The surface this binder covered was mostly helical: a patch of isoleucine, alanine and valine side chains, bordered by arginine, lysine and glutamate, with backbone groups available for hydrogen bonding. It belonged to a putative transcriptional repressor from Vitreoscilla.

The target sequence: MTTAINRAIEIAGSQAKLAKAIGKTKQTVHSYVKGYIQIAPSTALDIENVTGVSAADLVFEPLRKNRK

The binder was a nanobody, a single antibody domain with three binding loops, CDR1 to CDR3. Its starting sequence: QVQLVESGGGLVQAGGSLRLSCAASGSISSTDPMGWYRQAPGKQRELVATIYNNGLLDYADSVKGRFTISRDNAKNTVYLQMNSLKPEDTAVYYCRHVKDRYGRLLEYWGQGTQVTVSS

A script chose the changes, building each mutant on the best design so far, the current lead. All structures and outcomes here were computed from models of the interface, and none was measured. Residues are numbered sequentially along each chain, without an antibody numbering scheme.

The first change, p.Asn53Val, fell in CDR2, where the binder's Asn53 lay against target Val50 and Thr51 and shared a backbone hydrogen bond with Val50. As a result of the change, predicted affinity increased, and this mutant became the current lead. Valine kept those contacts and also touched target Asn49, while binder Arg96 gained a hydrogen bond to the backbone of target Ile11. A backbone bond needs no polar side chain, so valine probably offered a better match for the nonpolar surroundings at little cost.

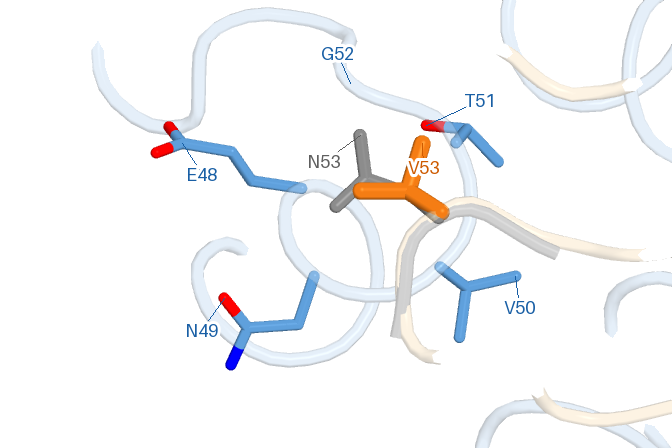
The p.Asn53Val change, with the old side chain gray, the new one orange and target residues Glu48 to Gly52 blue. Here and below, any dashes link polar atoms that lie close in one sampled model; the text follows the consensus of the predictions, so the two can differ.

In p.Tyr52Asn/p.Asp100Glu/p.Leu105Ile, three binder positions changed together. Tyr52 in CDR2 had covered target Ala12, Ala21 and Val50. In CDR3, Asp100 had formed a salt bridge with target Arg7 and touched target Val53, while Leu105 had rested on target Arg7, Glu10 and Ile11. Against the current lead, predicted binding was far weaker. No reliable bound arrangement emerged, so there were no new contacts to interpret. Losing the aromatic ring may have hurt, but the three effects could not be separated.

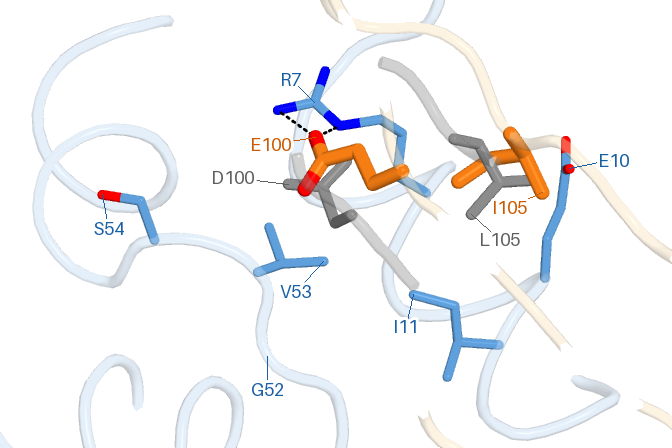
The p.Asp100Glu/p.Leu105Ile changes beside target Arg7, Glu10, Ile11 and Val53.

The mutant p.Asp100Gln/p.Leu105Glu neutralized the aspartate paired with target Arg7 and put a charge in place of the leucine over target Ile11. For this variant, the modelled interface bound far worse. The nanobody sat differently: its Gln100 bonded to the backbone of target Gln38, and its Glu105 paired with target Lys24 and met Tyr32, Ala40 and Thr43. These new contacts apparently could not make up for the original fit.

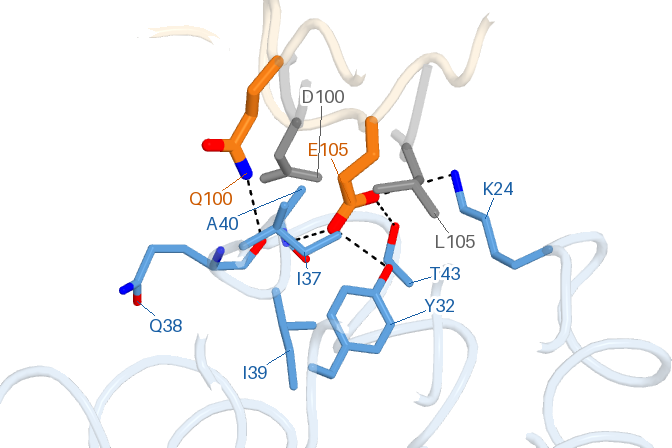
The p.Asp100Gln/p.Leu105Glu changes, with old and new binders superimposed, near target Lys24, Tyr32, Gln38, Ala40 and Thr43.

Back in CDR2, p.Asn54Asp/p.Leu56Val replaced an asparagine lying against target Asn49 and Val50 and a leucine touching target Ala21. The computed call was much worse. Asp54 preserved the asparagine's contacts, including a backbone hydrogen bond to Asn49, but Val56 made no lasting contact. Valine was probably too short to reach Ala21, and a charge without a partner at position 54 may have added to the cost.

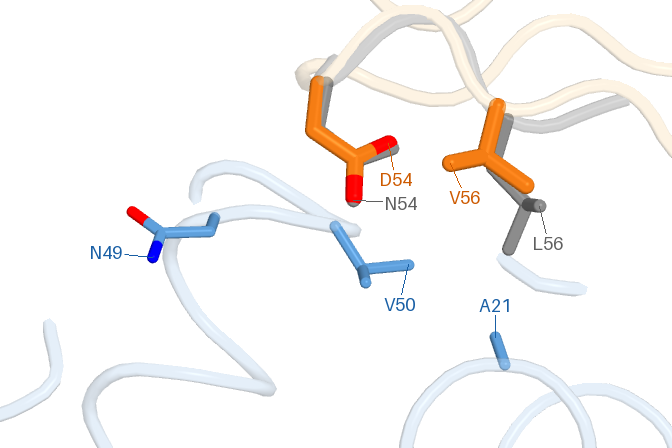
The p.Asn54Asp/p.Leu56Val changes with target Ala21, Asn49 and Val50.

Next came p.Pro33Leu/p.Asp58Thr/p.Val98Leu. The binder's Pro33 in CDR1 and Val98 in CDR3 had both touched target Ile11, and its Asp58 had formed salt bridges with target Lys17 and Lys20. The prediction classed this mutant as strongly affinity-reducing, and it could not be placed on the target with confidence. Crowding around Ile11 and the loss of charge pairing were both plausible causes.

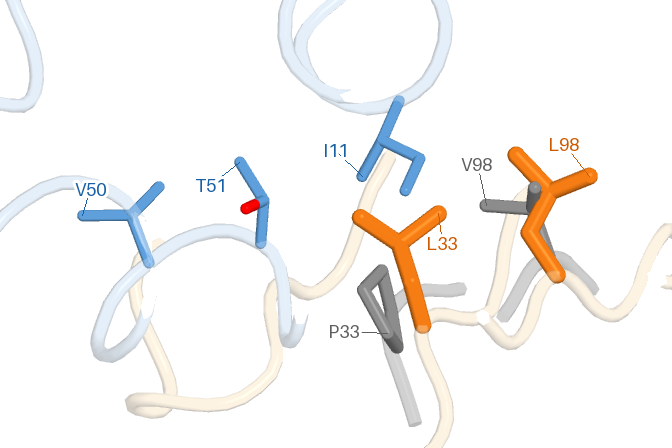
The p.Pro33Leu/p.Val98Leu changes near target Ile11, Val50 and Thr51.

The single change p.Arg96Leu removed a CDR3 arginine that hydrogen-bonded to the backbone of target Glu10 and Ile11 and paired with the charge of Glu10. As a result, predicted affinity fell steeply. Leu96 had no stable contact with the target, although binder Pro33 picked up target Thr51. Arginine is long and donates hydrogen bonds, which suits carbonyl groups near the end of a helix. Leucine likely lacked both the reach and the chemistry.

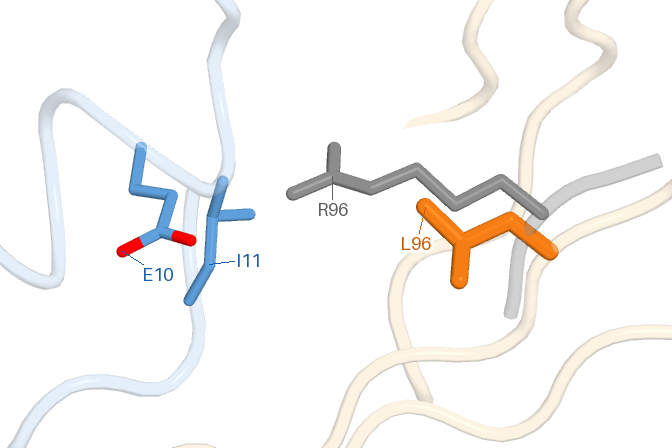
The p.Arg96Leu change beside target Glu10 and Ile11.

Then p.Leu105Glu appeared alone, replacing the leucine that lay across target Arg7, Glu10 and Ile11. Compared with the current lead, it was predicted to bind far more weakly, and no trustworthy complex emerged. This substitution was therefore damaging by itself, presumably because it put a carboxylate against nonpolar Ile11 and near the like charge of Glu10.

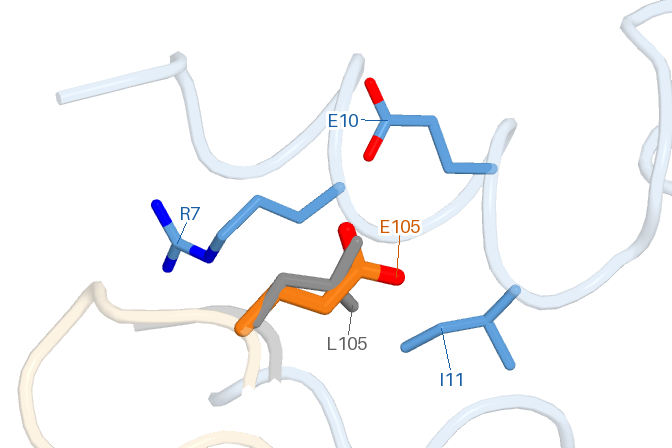
The p.Leu105Glu change with target Arg7, Glu10 and Ile11.

With p.Tyr52Ile/p.Leu105Asp, a branched side chain replaced the ring over target Ala12, Ala21 and Val50, and a short acid replaced the leucine over Ile11. This variant was expected to bind much worse. Its position on the target was uncertain. The result fitted the idea that position 105 tolerates acids poorly, though the missing ring may also have mattered.

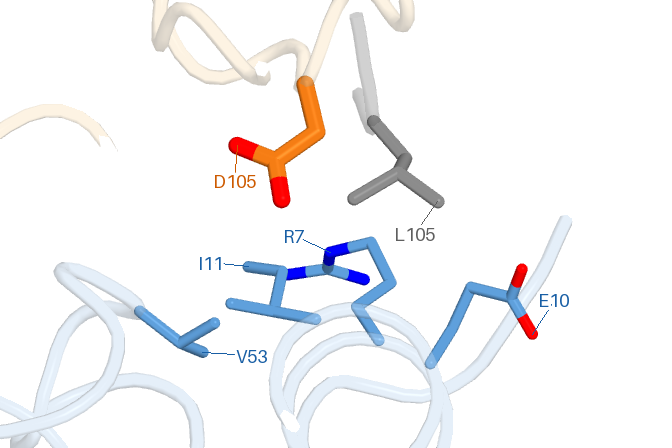
The p.Leu105Asp change, overlaid on the earlier design's pose, with target Arg7, Glu10, Ile11 and Val53.

The mutant p.Asn54Ser/p.Asp100Glu/p.Gly103Lys altered the asparagine on target Asn49 and Val50, the aspartate paired with target Arg7, and a CDR3 glycine whose backbone bonded to that same arginine. The call from the prediction was worse. Both links to Arg7 survived, and Lys103 added a salt bridge to target Asp57. However, Glu100 brought its negative charge close to Asp57, and Ser54 lost touch with Val50. Those costs may have outweighed the new bridge.

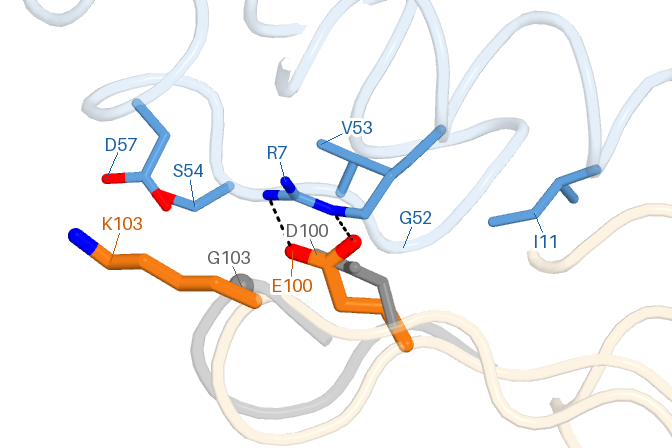
The p.Asp100Glu/p.Gly103Lys changes near target Arg7, Val53 and Asp57.

Also in CDR3, p.Lys99Ser/p.Glu107Gln replaced a lysine with no regular target contact and a glutamate sitting near target Glu10. The mutant was classed as affinity-enhancing in the prediction and became the current lead, carrying both changes along with Val53. Ser99 likewise made no regular contact, and Gln107 only grazed Glu10. Relief of repulsion between two acids was a likely explanation, although an indirect effect of serine on the loop could not be excluded.

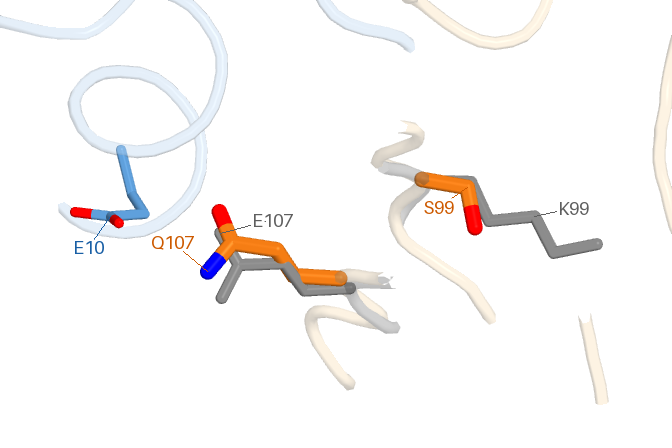
The p.Lys99Ser/p.Glu107Gln changes with target Glu10.

The change p.Val98Ile added one carbon to a binder side chain resting on target Ile11. Predicted affinity held about level, and the current lead kept its valine. Ile98 reached target Glu10 as well as Ile11, and binder Asp58 settled against target Lys20. There seemed to be room for a slightly larger residue, but no clear reward for it.

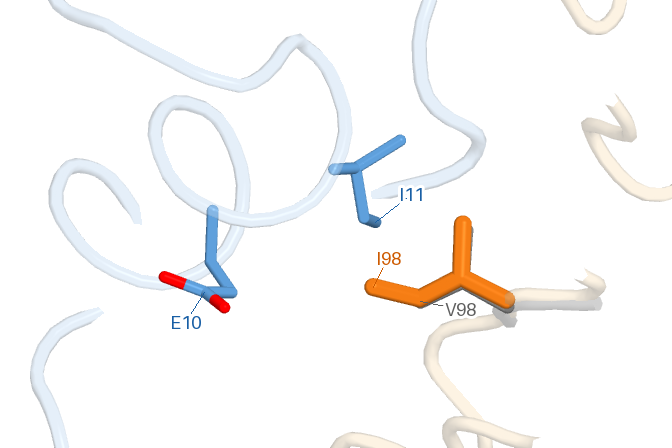
The p.Val98Ile change beside target Glu10 and Ile11.

In p.Tyr52Trp/p.Asp100Thr/p.Gly103Leu, the ring over target Ala12, Ala21 and Val50 grew, and the aspartate and glycine that held target Arg7 were replaced. Relative to the current lead, computed binding was far weaker, with no dependable bound structure. Tryptophan may have been too bulky, and threonine cannot form a salt bridge, but no single change could be blamed.

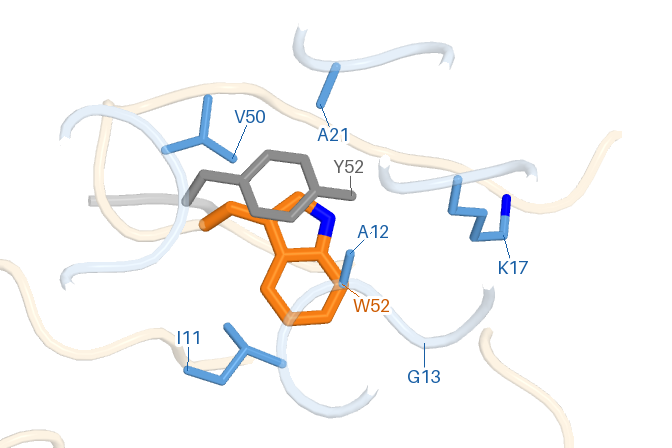
The p.Tyr52Trp change, overlaid on the earlier design's pose, near target Ala12, Lys17, Ala21 and Val50.

The mutant p.Tyr52Phe/p.Tyr59Leu/p.Arg104Val removed the hydroxyl from that same ring and replaced two peripheral binder residues, Tyr59, which brushed target Lys17, and Arg104, which brushed target Arg7. For this variant, the modelled interface bound better, and all three changes passed into the current lead. Phe52 kept the tyrosine's partners, Leu59 skimmed target Lys17 and Lys20, and Val104 remained at the fringe of Arg7. Such similar contacts did not explain the gain. A less polar ring or less positive charge near Arg7 might have helped.

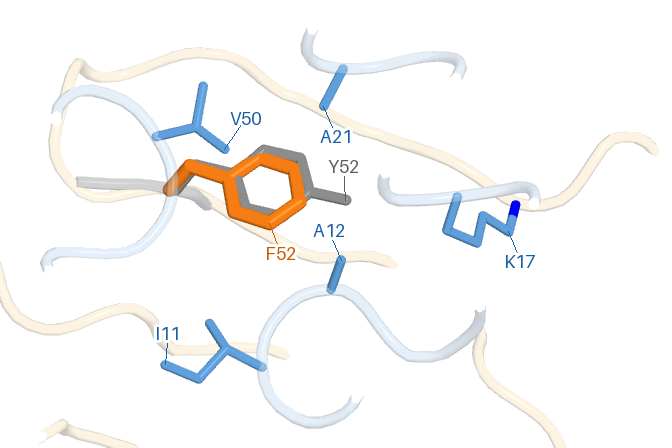
The p.Tyr52Phe change among target Ile11, Ala12, Lys17, Ala21 and Val50.

Next, p.Leu59Ile/p.Leu105Gln changed the leucine skimming the target's lysines and the one across target Arg7, Glu10 and Ile11. The predicted verdict was far worse. Gln105 touched Arg7 and bonded to its backbone but gave up Glu10 and Ile11, while Ile59 made no persistent contact. Despite some added packing elsewhere, binder Leu47 lost target Lys17, Asp58 lost its bridge to target Lys20, and Arg96 lost its bond to the target's Glu10 backbone. The polar residue at 105 may have unsettled the wider interface, though it was not tested alone.

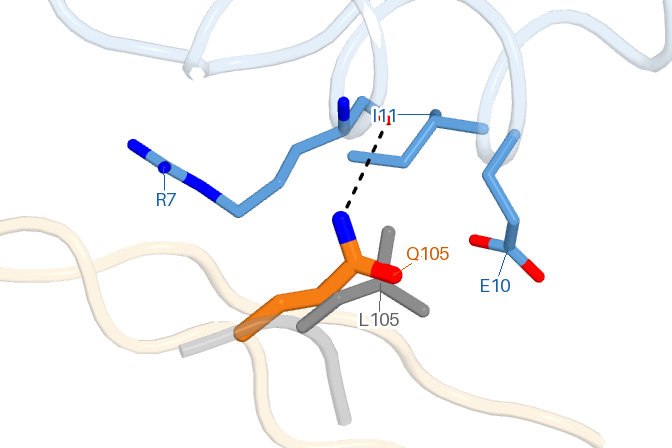
The p.Leu105Gln change with target Arg7, Glu10 and Ile11.

Three CDR3 residues changed in p.Arg96Met/p.Asp100Lys/p.Leu105Tyr: the arginine bonded to the backbone of target Glu10 and Ile11, the aspartate paired with target Arg7, and the leucine touching all three. This mutant fell in the strongly affinity-reducing class of predictions, and its placement was unresolved. Methionine cannot reproduce arginine's hydrogen bonds, and lysine would probably repel Arg7.

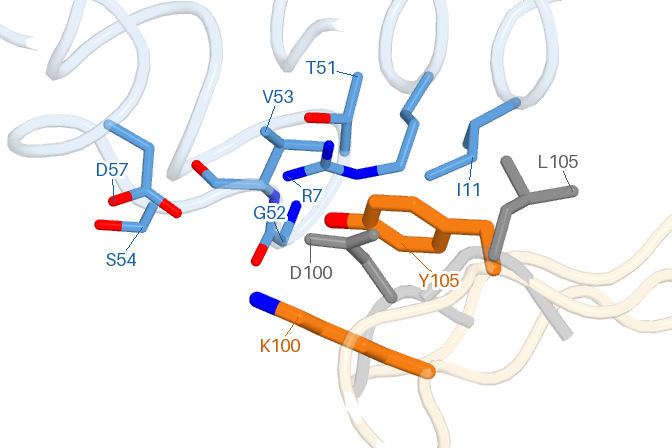
The p.Asp100Lys/p.Leu105Tyr changes, overlaid on the earlier design's pose, near target Arg7, Ile11, Val53 and Asp57.

The mutant p.Asn54Ser/p.Asp100Leu/p.Leu105Phe shortened the residue on target Asn49 and Val50, made the partner of target Arg7 nonpolar, and swapped the leucine over target Ile11 for a ring. As a result, expected affinity dropped sharply. Again no convincing complex formed in the model. The missing salt bridge and extra bulk at position 105 were possible reasons.

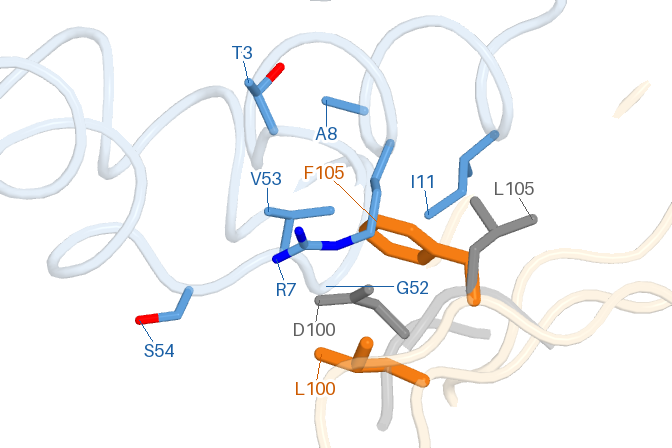
The p.Asp100Leu/p.Leu105Phe changes, overlaid on the earlier design's pose, near target Arg7, Ala8, Ile11 and Val53.

With p.Asn54Gln/p.Val98Met, longer side chains replaced the asparagine on target Asn49 and Val50 and the valine on target Ile11. Versus the current lead, predicted binding was much weaker. Gln54 held Asn49 but lost Val50, and Met98 still touched Ile11. Binder Arg96 traded its bonds to the target backbone for a salt bridge with Glu10, and binder Asp58 lost its bridge to target Lys20. The longer residues may have nudged the binder out of register, a cost that extra packing by its Phe52 and Leu56 did not repay.

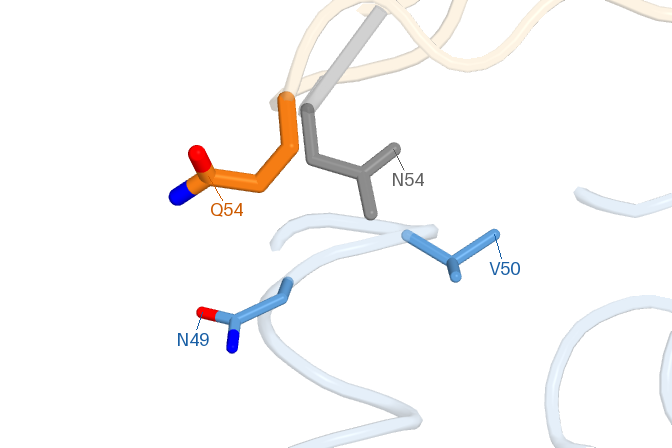
The p.Asn54Gln change beside target Asn49 and Val50.

In p.Val53Arg/p.Gln107Pro, the binder valine lying on target Val50 and Thr51 was replaced along with the glutamine grazing target Glu10. The computed call was worse. Arg53 kept its hold on Val50 and bonded to the backbone of target Glu48, but left Thr51, which binder Pro33 now touched. Pro107 made no stable contact, and binder Arg96 exchanged its bond to the target's Ile11 backbone for a salt bridge with Glu10. Arginine may have fitted less snugly than valine, or proline may have distorted CDR3.

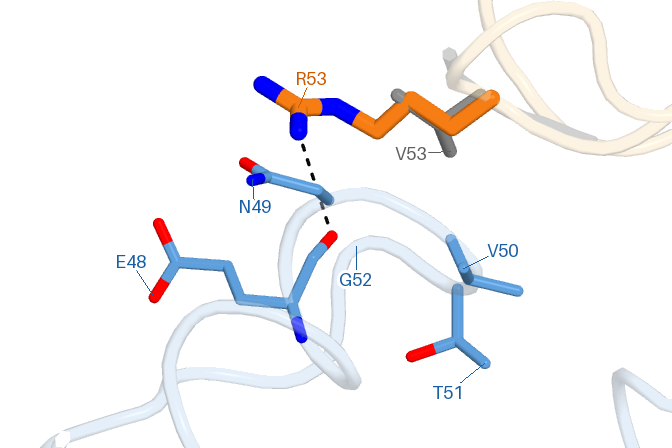
The p.Val53Arg change with target residues Glu48 to Gly52.

The best design overall was therefore p.Tyr52Phe/p.Asn53Val/p.Tyr59Leu/p.Lys99Ser/p.Arg104Val/p.Glu107Gln. It was predicted to bind far better than the starting nanobody, with a confidently modelled interface.

Its sequence: QVQLVESGGGLVQAGGSLRLSCAASGSISSTDPMGWYRQAPGKQRELVATIFVNGLLDLADSVKGRFTISRDNAKNTVYLQMNSLKPEDTAVYYCRHVSDRYGVLLQYWGQGTQVTVSS

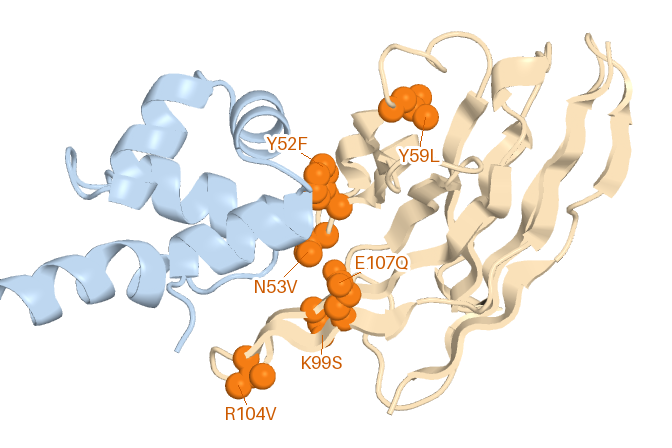
The whole final complex, with the target pale blue, the binder pale orange and the side chains that differ from the start as orange spheres.

For this target, the predictions favor a binder that covers the nonpolar patch with closely fitting side chains. In CDR2, that means a phenylalanine-sized ring at 52 over target Ala12, Ala21 and Val50, valine at 53 and leucine at 56, with the backbones of Val53 and Asn54 bonded to target Val50 and Asn49. Around target Ile11, it means binder Pro33, valine or isoleucine at 98, and leucine at 105. Every mutant that replaced Leu105 fared far worse in the models, although only glutamate was tried there alone.

Around that patch, the predictions favor matched polar partners: binder Arg96 for the backbone of target Glu10 and Ile11, binder Asp100 and the Gly103 backbone for target Arg7, binder Asp58 for target Lys17 and Lys20, and neutral glutamine at 107 near target Glu10. Of these, only Arg96 was tested in isolation. The models argue against an acid at 105 or leucine at 96 and, more tentatively, against like charges facing each other, much bulkier residues over the patch, and new salt bridges that come at the expense of existing packing or bonds to the target's backbone.